The starting design was an antibody Fv modelled against a putative tellurite resistance protein B-like protein from Thalassotalea. Its heavy chain (HC) lay against target helices, while its light chain (LC) met a largely acidic patch beside them.

Target: MITKIKQFLTELSEQETVNSDSELSIEMASTVLLCEVMRADGKLDEEELAQLTQLITHRFKLNEEEVSLLIKEAILTSEHAIDFYQFTSKINKNCTIKEKIEMVKHLWLLALADGEVSAIEEHTIRRIADLLHLRQSEYIQAKDVISS

Starting design: VH: DVQLQESGPSLVKPSQTLSLTCSVTGDSIFLDVWSWIRKFPGNRLEYMGYVFVADLTGYNPSLKSRISITRDTSKNQYYLDLNSVTTEDTATYYCANLARGYWGQGTLVTVSA VL: DIVLTQSPATLSVTPGNSVSLSCRASQSVRRRLHWYQQKSHESPRLLIKYANTLESGIPSRFSGSGSGTDFTLSINSVETEDFGMYFCQQSLEYPYTFGGGTKLEIK

Folding the sequences together gives this model.
Amino acid sequence: MITKIKQFLTELSEQETVNSDSELSIEMASTVLLCEVMRADGKLDEEELAQLTQLITHRFKLNEEEVSLLIKEAILTSEHAIDFYQFTSKINKNCTIKEKIEMVKHLWLLALADGEVSAIEEHTIRRIADLLHLRQSEYIQAKDVISS
Amino acid sequence: DVQLQESGPSLVKPSQTLSLTCSVTGDSIFLDVWSWIRKFPGNRLEYMGYVFVADLTGYNPSLKSRISITRDTSKNQYYLDLNSVTTEDTATYYCANLARGYWGQGTLVTVSA
Amino acid sequence: DIVLTQSPATLSVTPGNSVSLSCRASQSVRRRLHWYQQKSHESPRLLIKYANTLESGIPSRFSGSGSGTDFTLSINSVETEDFGMYFCQQSLEYPYTFGGGTKLEIK
């Protein structure tokens, strides 16, 4: 896991125009997409950083070294102009529909961190869900997690 | 119960480095964002910076060349180093977890010749 | 840096009356505006997160409102323990900034 994350980020930082042969981990792809939603309307605040870390640690059962590497590399990757396709493609190839629905649930929970989901955050989540090929019913199921 | 406690010298000479320790009990510092804030005479508060997972930091640009915030998860402590201090750095220094609303008691540091 | 301007600088009130404290941002901070109370010789105490979310353990007489650039902290039926300094703080962008404070004192 850590070695694959490092390899992918090394390839990305070498400024290649296409990275079709990368060994992107599901953990890294998921974390980058979470960062992108949180950054959609500004920089991450301290509550959002803490929630991101807790979400990925619990979801992937990571130890301290793995969390530190994953978060650092995902934030750095997210700060560059990137195409969501390479991350959603990795998730599509390796995740079940149930896992994709769970991913989108986490995007919604994280976006609600300050008590309100912005239009930009909602647009970003919808775009990711479309790239994950969620049906409308599956998207609504995932969004329902924030119905209070 | 989460508690934060600042420690370090109360008097520092100009041009020296101000070094403070925040000891955290009741929870691990590993997954959270941990900050330093200072309060000047006259009640002005200034956010100094934070340390986070993987020793990621964010610093107030006005301090960036002088400030270093580090942590030691094995001791459950994080640290402030402020280089090349002047009398204008006299303040009460707080360690804090802003997201959870936890603050230390604060420690007054006087910079004087 | 985003400047937060608090008014009034001092607010005198008789216990039992209600007050409103203002915080105005130099640019939109959306809802990333937080309120603190600080009494003499104490550390700041978080009252309100994200404009209007009351922290656990804070009396319901405290409430917050606003978004964008204009924010209000309201205290219904002020009690003697409420006197002290009140600060707003924004977390939209680094460096985070604090307002200059409002001193709430007995009339």

Binder residues carry the prefix HC or LC, target residues carry none, and numbering is sequential along each chain. Both chains surrounded E46, HC F52 and HC V53 covered a hydrophobic patch around I71, and LC R30, LC R31 and LC R32 formed salt bridges. All structures and effects on binding described here were computed, and none was measured in a laboratory.

## Mutant 1: HC position 99

HC A99→E replaced a small CDR-H3 side chain that rested against E46 and E47. Predicted affinity was lower, and the starting design remained the working design. The mutant could not be placed reliably on the target, perhaps because the larger, negative glutamate was crowded and repelled by its acidic neighbours.

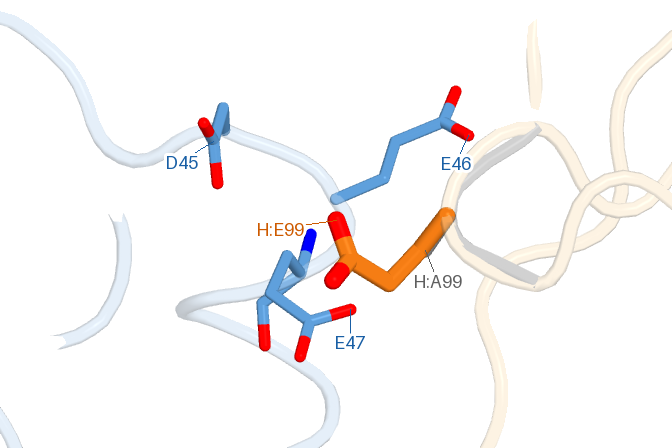
HC A99→E overlaid on the earlier pose near D45, E46 and E47, with the old side chain gray, the new one orange and target residues blue. Here and below, any dashes link polar atoms that lie close in one sampled model; the text counts only contacts that most of the models share.

## Mutant 2: LC position 30

LC R30→S removed a CDR-L1 arginine that formed salt bridges with D41 and D114. The change was expected to reduce affinity greatly and was discarded. No dependable binding mode emerged; serine probably lacked the reach and charge to engage these aspartates.

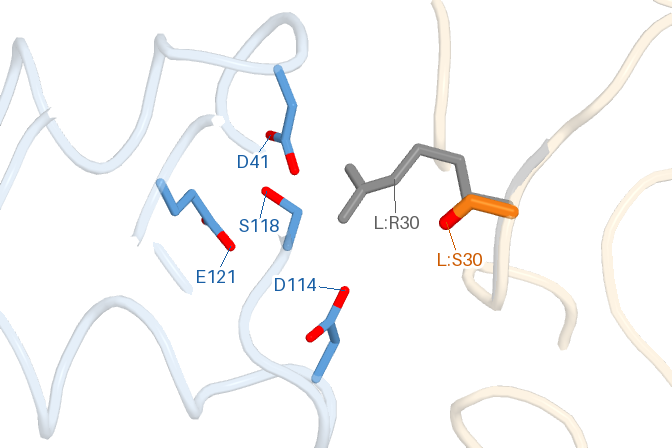
LC R30→S overlaid on the earlier pose near D41 and D114.

## Mutant 3: Two tyrosines and a serine

HC Y50→N, LC Y50→K and LC S91→N came together. LC Y50 had hydrogen-bonded to D45 and lain against E47 and D114, whereas HC Y50 only grazed E46 and LC S91 grazed D45. Predicted affinity was much lower, and all three were dropped. The mutant's position was uncertain. Losing the LC Y50 ring was a plausible cause, though it was not tested alone.

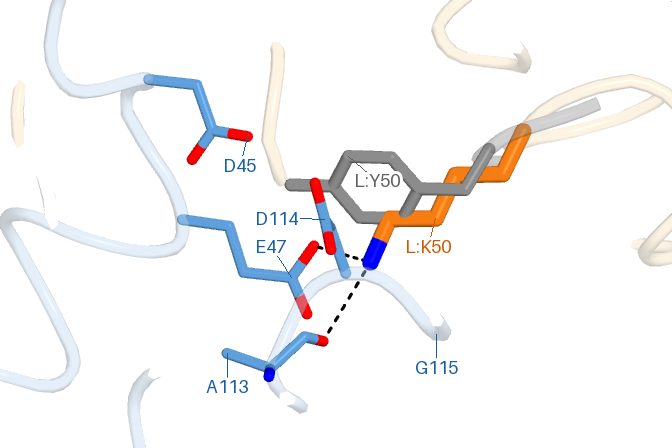
LC Y50→K beside D45, E47 and D114.

## Mutant 4: HC position 30

HC F30→K replaced a CDR-H1 phenylalanine that leaned on E64. Predicted affinity was higher, making this the working design. The lysine kept that contact and added a salt bridge to E64, although LC R30 stopped packing against D41. A positive tip probably suited the glutamate better than a nonpolar ring did.

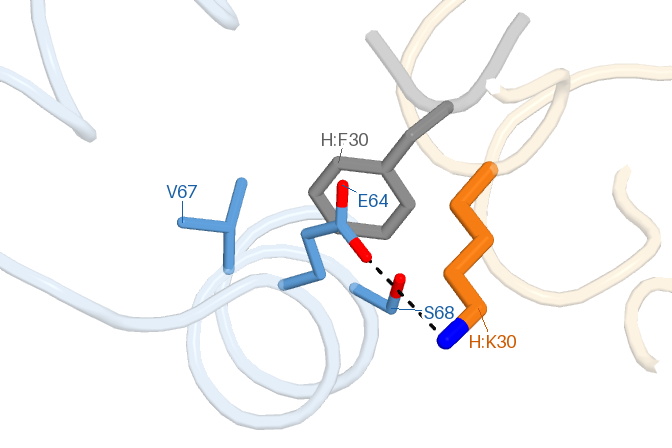
HC F30→K near E64, V67 and S68.

## Mutant 5: HC positions 30 and 54

HC K30→Y and HC A54→Y replaced the lysine paired with E64 and an alanine touching S68 and K72. Predicted affinity was essentially unchanged, so the working design stood. HC Y30 touched E64, E65 and S68, while HC Y54 added L69 to the alanine's contacts. Broader packing may have offset the lost salt bridge.

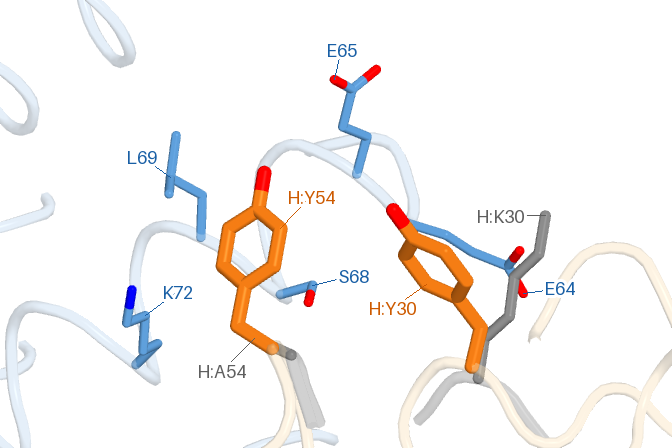
HC K30→Y and HC A54→Y along E64, E65, S68, L69 and K72.

## Mutant 6: CDR-H2 and CDR-L2

This mutant combined HC F52→I, HC L56→M and LC N52→S. The phenylalanine had covered L49 and I71, the leucine had touched K72, and the asparagine had no lasting contact. The combination was expected to reduce affinity sharply and was rejected. No reliable complex was obtained, leaving the loss of aromatic packing as a tentative explanation.

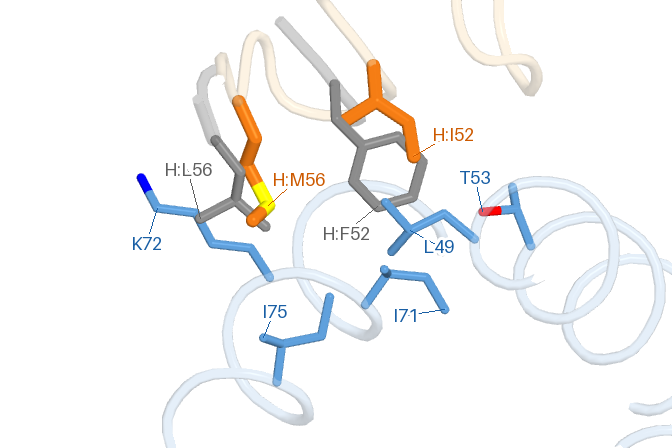
HC F52→I and HC L56→M near L49, I71 and K72.

## Mutant 7: HC position 58 and LC position 94

HC G58→N altered a residue without steady target contact, and LC Y94→R replaced a CDR-L3 tyrosine that brushed L44 and E46. The pair was expected to enhance affinity, and both were carried forward.

LC R94 lay against K43 and hydrogen-bonded to the L44 backbone, while HC N58 found no regular partner. HC Y50 settled onto E46 and L49, and LC Y96 lost its hydrogen bond to the E46 backbone. The new contacts probably outweighed that loss, but neither change could be credited alone.

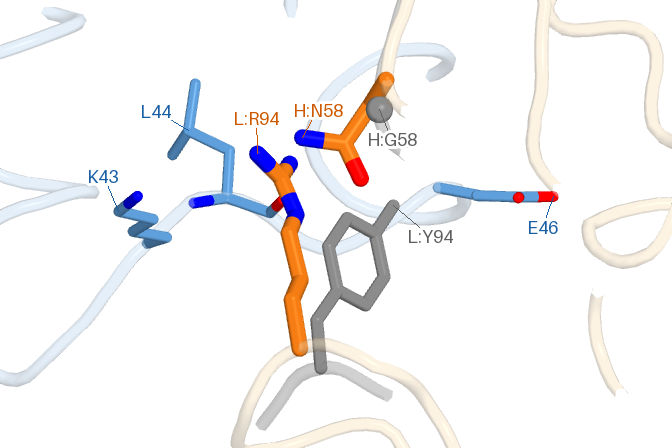
LC Y94→R and HC G58→N, shown with K43, L44 and E46.

## Mutant 8: HC position 50

HC Y50→A removed the CDR-H2 ring now resting on E46 and L49. Predicted affinity was far lower, so tyrosine stayed. The alanine made no steady contact and the binder sat differently, suggesting that the ring helped set its orientation.

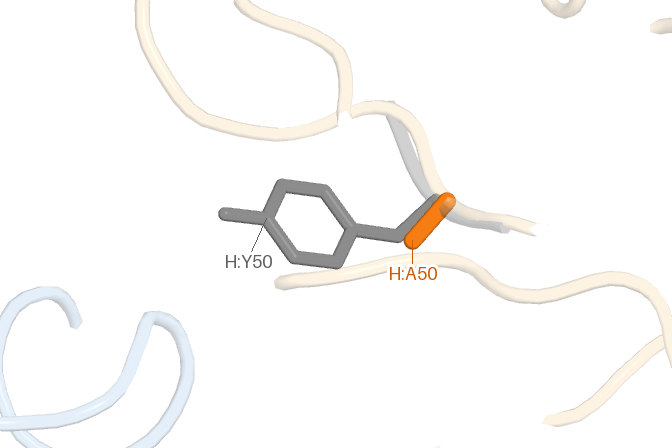
HC Y50→A with the old binder overlaid on the new pose and no target residue close enough to draw.

## Mutant 9: Two leucines and a tyrosine

HC L56→M, HC L98→R and LC Y96→G were made together. HC L56 had touched K72, HC L98 had touched E46, and LC Y96 had lain against D45 and E46. With predicted affinity higher, all three entered the working design.

HC M56 still met K72, and HC R98 added a salt bridge to E46. That glutamate gained contact with HC A99 but lost its hydrogen bond to HC S35, and LC G96 had no lasting contact. The new charge pair was the likeliest benefit, with glycine possibly making room for it, although the effects were not separated.

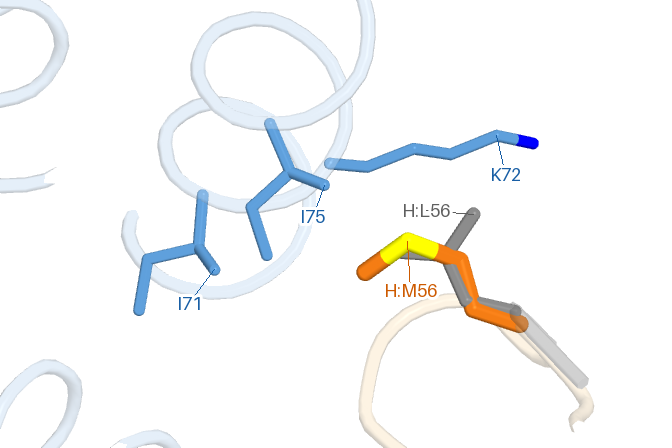
HC L56→M near I71, K72 and I75.

## Mutant 10: HC positions 31 and 98

HC L31→Y replaced a leucine nestled against T53, E64 and V67, while HC R98→Y replaced the arginine paired with E46. Predicted affinity was much lower, and neither was kept. HC Y31 retained its contacts and hydrogen-bonded to the E64 backbone. HC Y98 still touched E46, but the salt bridge and the HC A99 contact with E46 disappeared, which may have outweighed the new bond.

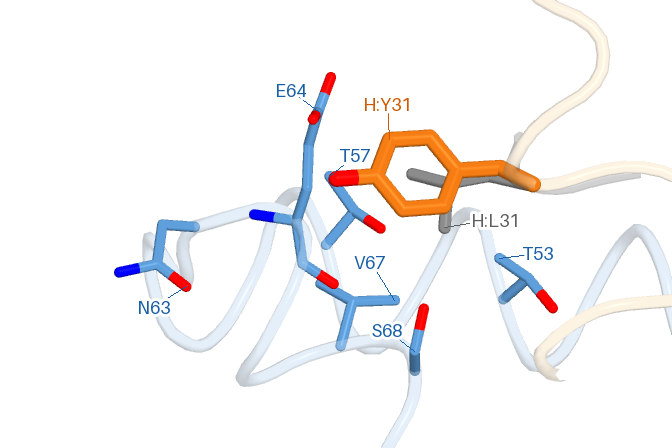
HC L31→Y near T53, E64 and V67.

## Mutant 11: HC position 28

HC S28→P altered a CDR-H1 serine that scarcely reached E64. Affinity was expected to stay about the same, and serine was retained. Proline made no steady contact, consistent with a position at the edge of the interface.

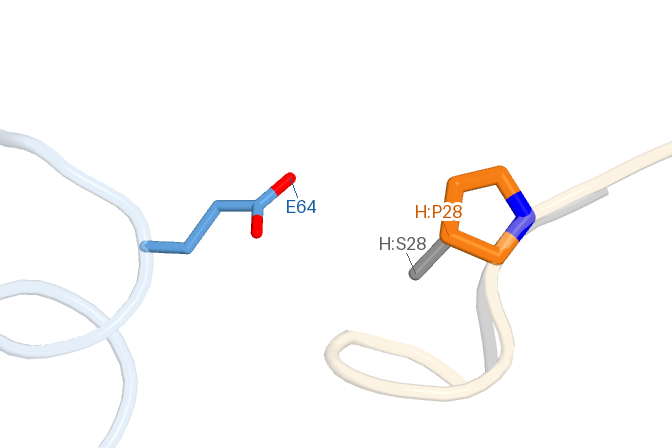
HC S28→P near E64.

## Mutant 12: LC positions 30 and 92

LC R30→F replaced an arginine that by now only packed against D41, and LC L92→I replaced a leucine that skimmed K43. The pair was expected to reduce affinity and was set aside.

Both new residues touched D41, and LC F30 also reached I120. LC R32 gained a hydrogen bond to the M38 backbone but lost its salt bridge to D114, and LC R31 lost its bond to the D114 backbone. The added packing apparently did not repay the disturbed polar network.

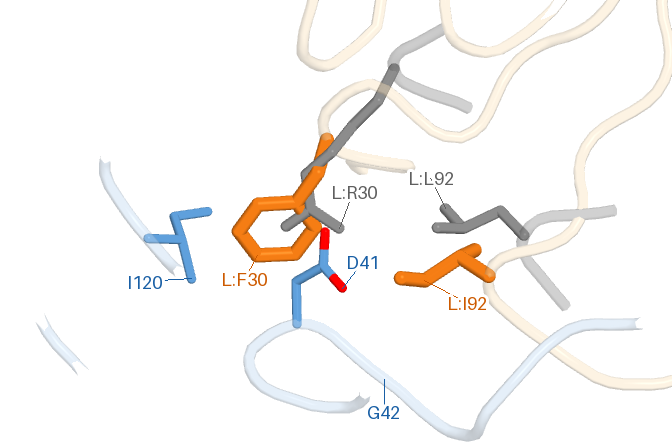
LC R30→F and LC L92→I near D41, G42 and I120.

## Mutant 13: CDR-H1 and CDR-H2

This mutant carried HC S28→Y, HC L31→V and HC A54→S. The serine had grazed E64, the leucine had met T53, E64 and V67, and the alanine had touched S68 and K72. Predicted affinity was far lower, leaving the working design in place.

HC Y28 found no steady partner, HC V31 lost V67, and HC S54 added a hydrogen bond to the S68 backbone. These modest differences did not explain so large a drop.

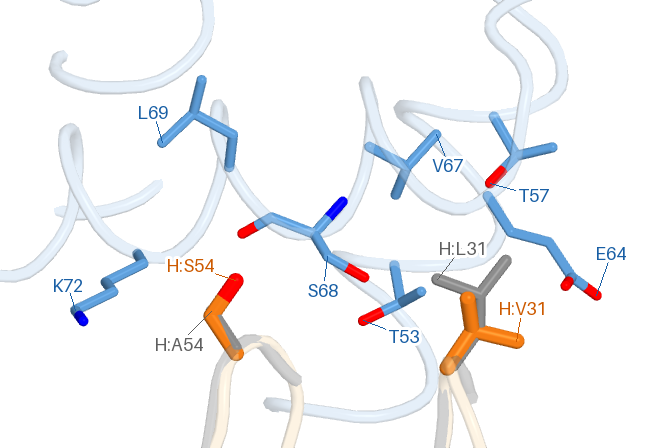
HC L31→V and HC A54→S near T53, E64, V67, S68 and K72.

## Mutant 14: HC position 52 and LC position 31

HC F52→A removed the ring covering L49 and I71. It came with LC R31→Q, where arginine had formed a salt bridge with E116 and a hydrogen bond to the D114 backbone. Together they were expected to reduce affinity greatly, and both were discarded.

HC A52 hardly reached L49, and LC Q31 made only a hydrogen bond to E116. LC R32 also lost its salt bridge to D114. Reduced hydrophobic cover and lost charge pairing could each have contributed.

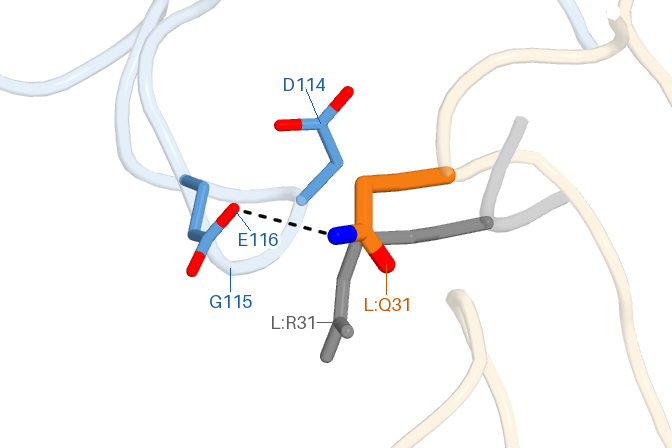
LC R31→Q beside D114, G115 and E116.

## Mutant 15: HC positions 53 and 98

HC V53→I enlarged a side chain touching S68 and I71, while HC R98→P replaced the salt-bridge partner of E46. Predicted affinity was lower, and the pair was not adopted. HC I53 traded I71 for T53, which HC L31 no longer touched, and HC P98 had no steady contact. The lost charge pair probably mattered, though the shifted packing may have too.

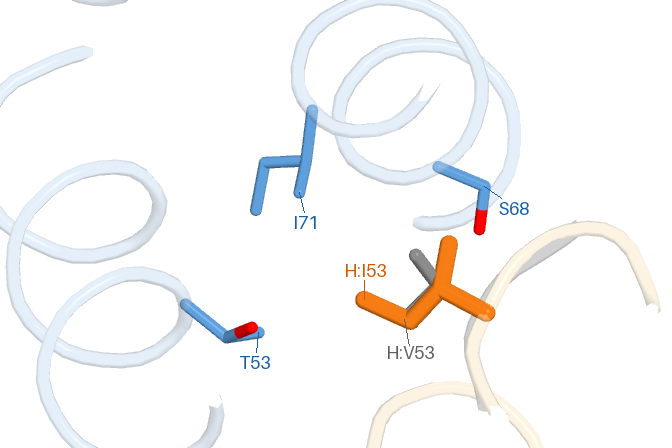
HC V53→I near T53, S68 and I71.

## What the predictions favored

Mutant 9 was the best design, with predicted affinity much higher than at the start and a confidently modelled interface. It carried HC F30→K, HC L56→M, HC G58→N, HC L98→R, LC Y94→R and LC Y96→G.

Final design: VH: DVQLQESGPSLVKPSQTLSLTCSVTGDSIKLDVWSWIRKFPGNRLEYMGYVFVADMTNYNPSLKSRISITRDTSKNQYYLDLNSVTTEDTATYYCANRARGYWGQGTLVTVSA VL: DIVLTQSPATLSVTPGNSVSLSCRASQSVRRRLHWYQQKSHESPRLLIKYANTLESGIPSRFSGSGSGTDFTLSINSVETEDFGMYFCQQSLERPGTFGGGTKLEIK

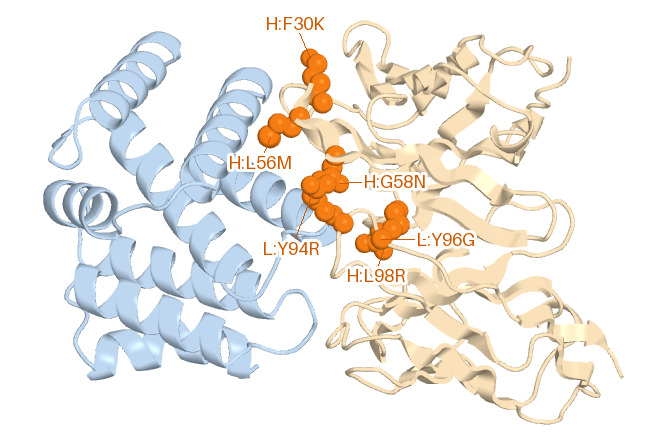
The final complex, with the target pale blue, the binder pale orange and side chains that differ from the start as orange spheres.

The predictions favored long, positive side chains placed against particular acidic residues: HC K30 at E64, HC R98 at E46, and LC R30, LC R31 and LC R32 across the loops bearing D41, D114 and E116. They also favored aromatic cover, with HC Y50 on E46 and L49, HC F52 on L49 and I71, and LC Y50 beside D45, E47 and D114. Single changes supported the preferences at HC 30, HC 50 and LC 30; the others rested on combined changes or on contacts alone.

The changes to avoid, by these predictions, were placing an acid at HC 99, shrinking the interface rings, and exchanging the arginines that faced acidic residues for neutral side chains. Extra packing or an added hydrogen bond did not reliably raise predicted affinity.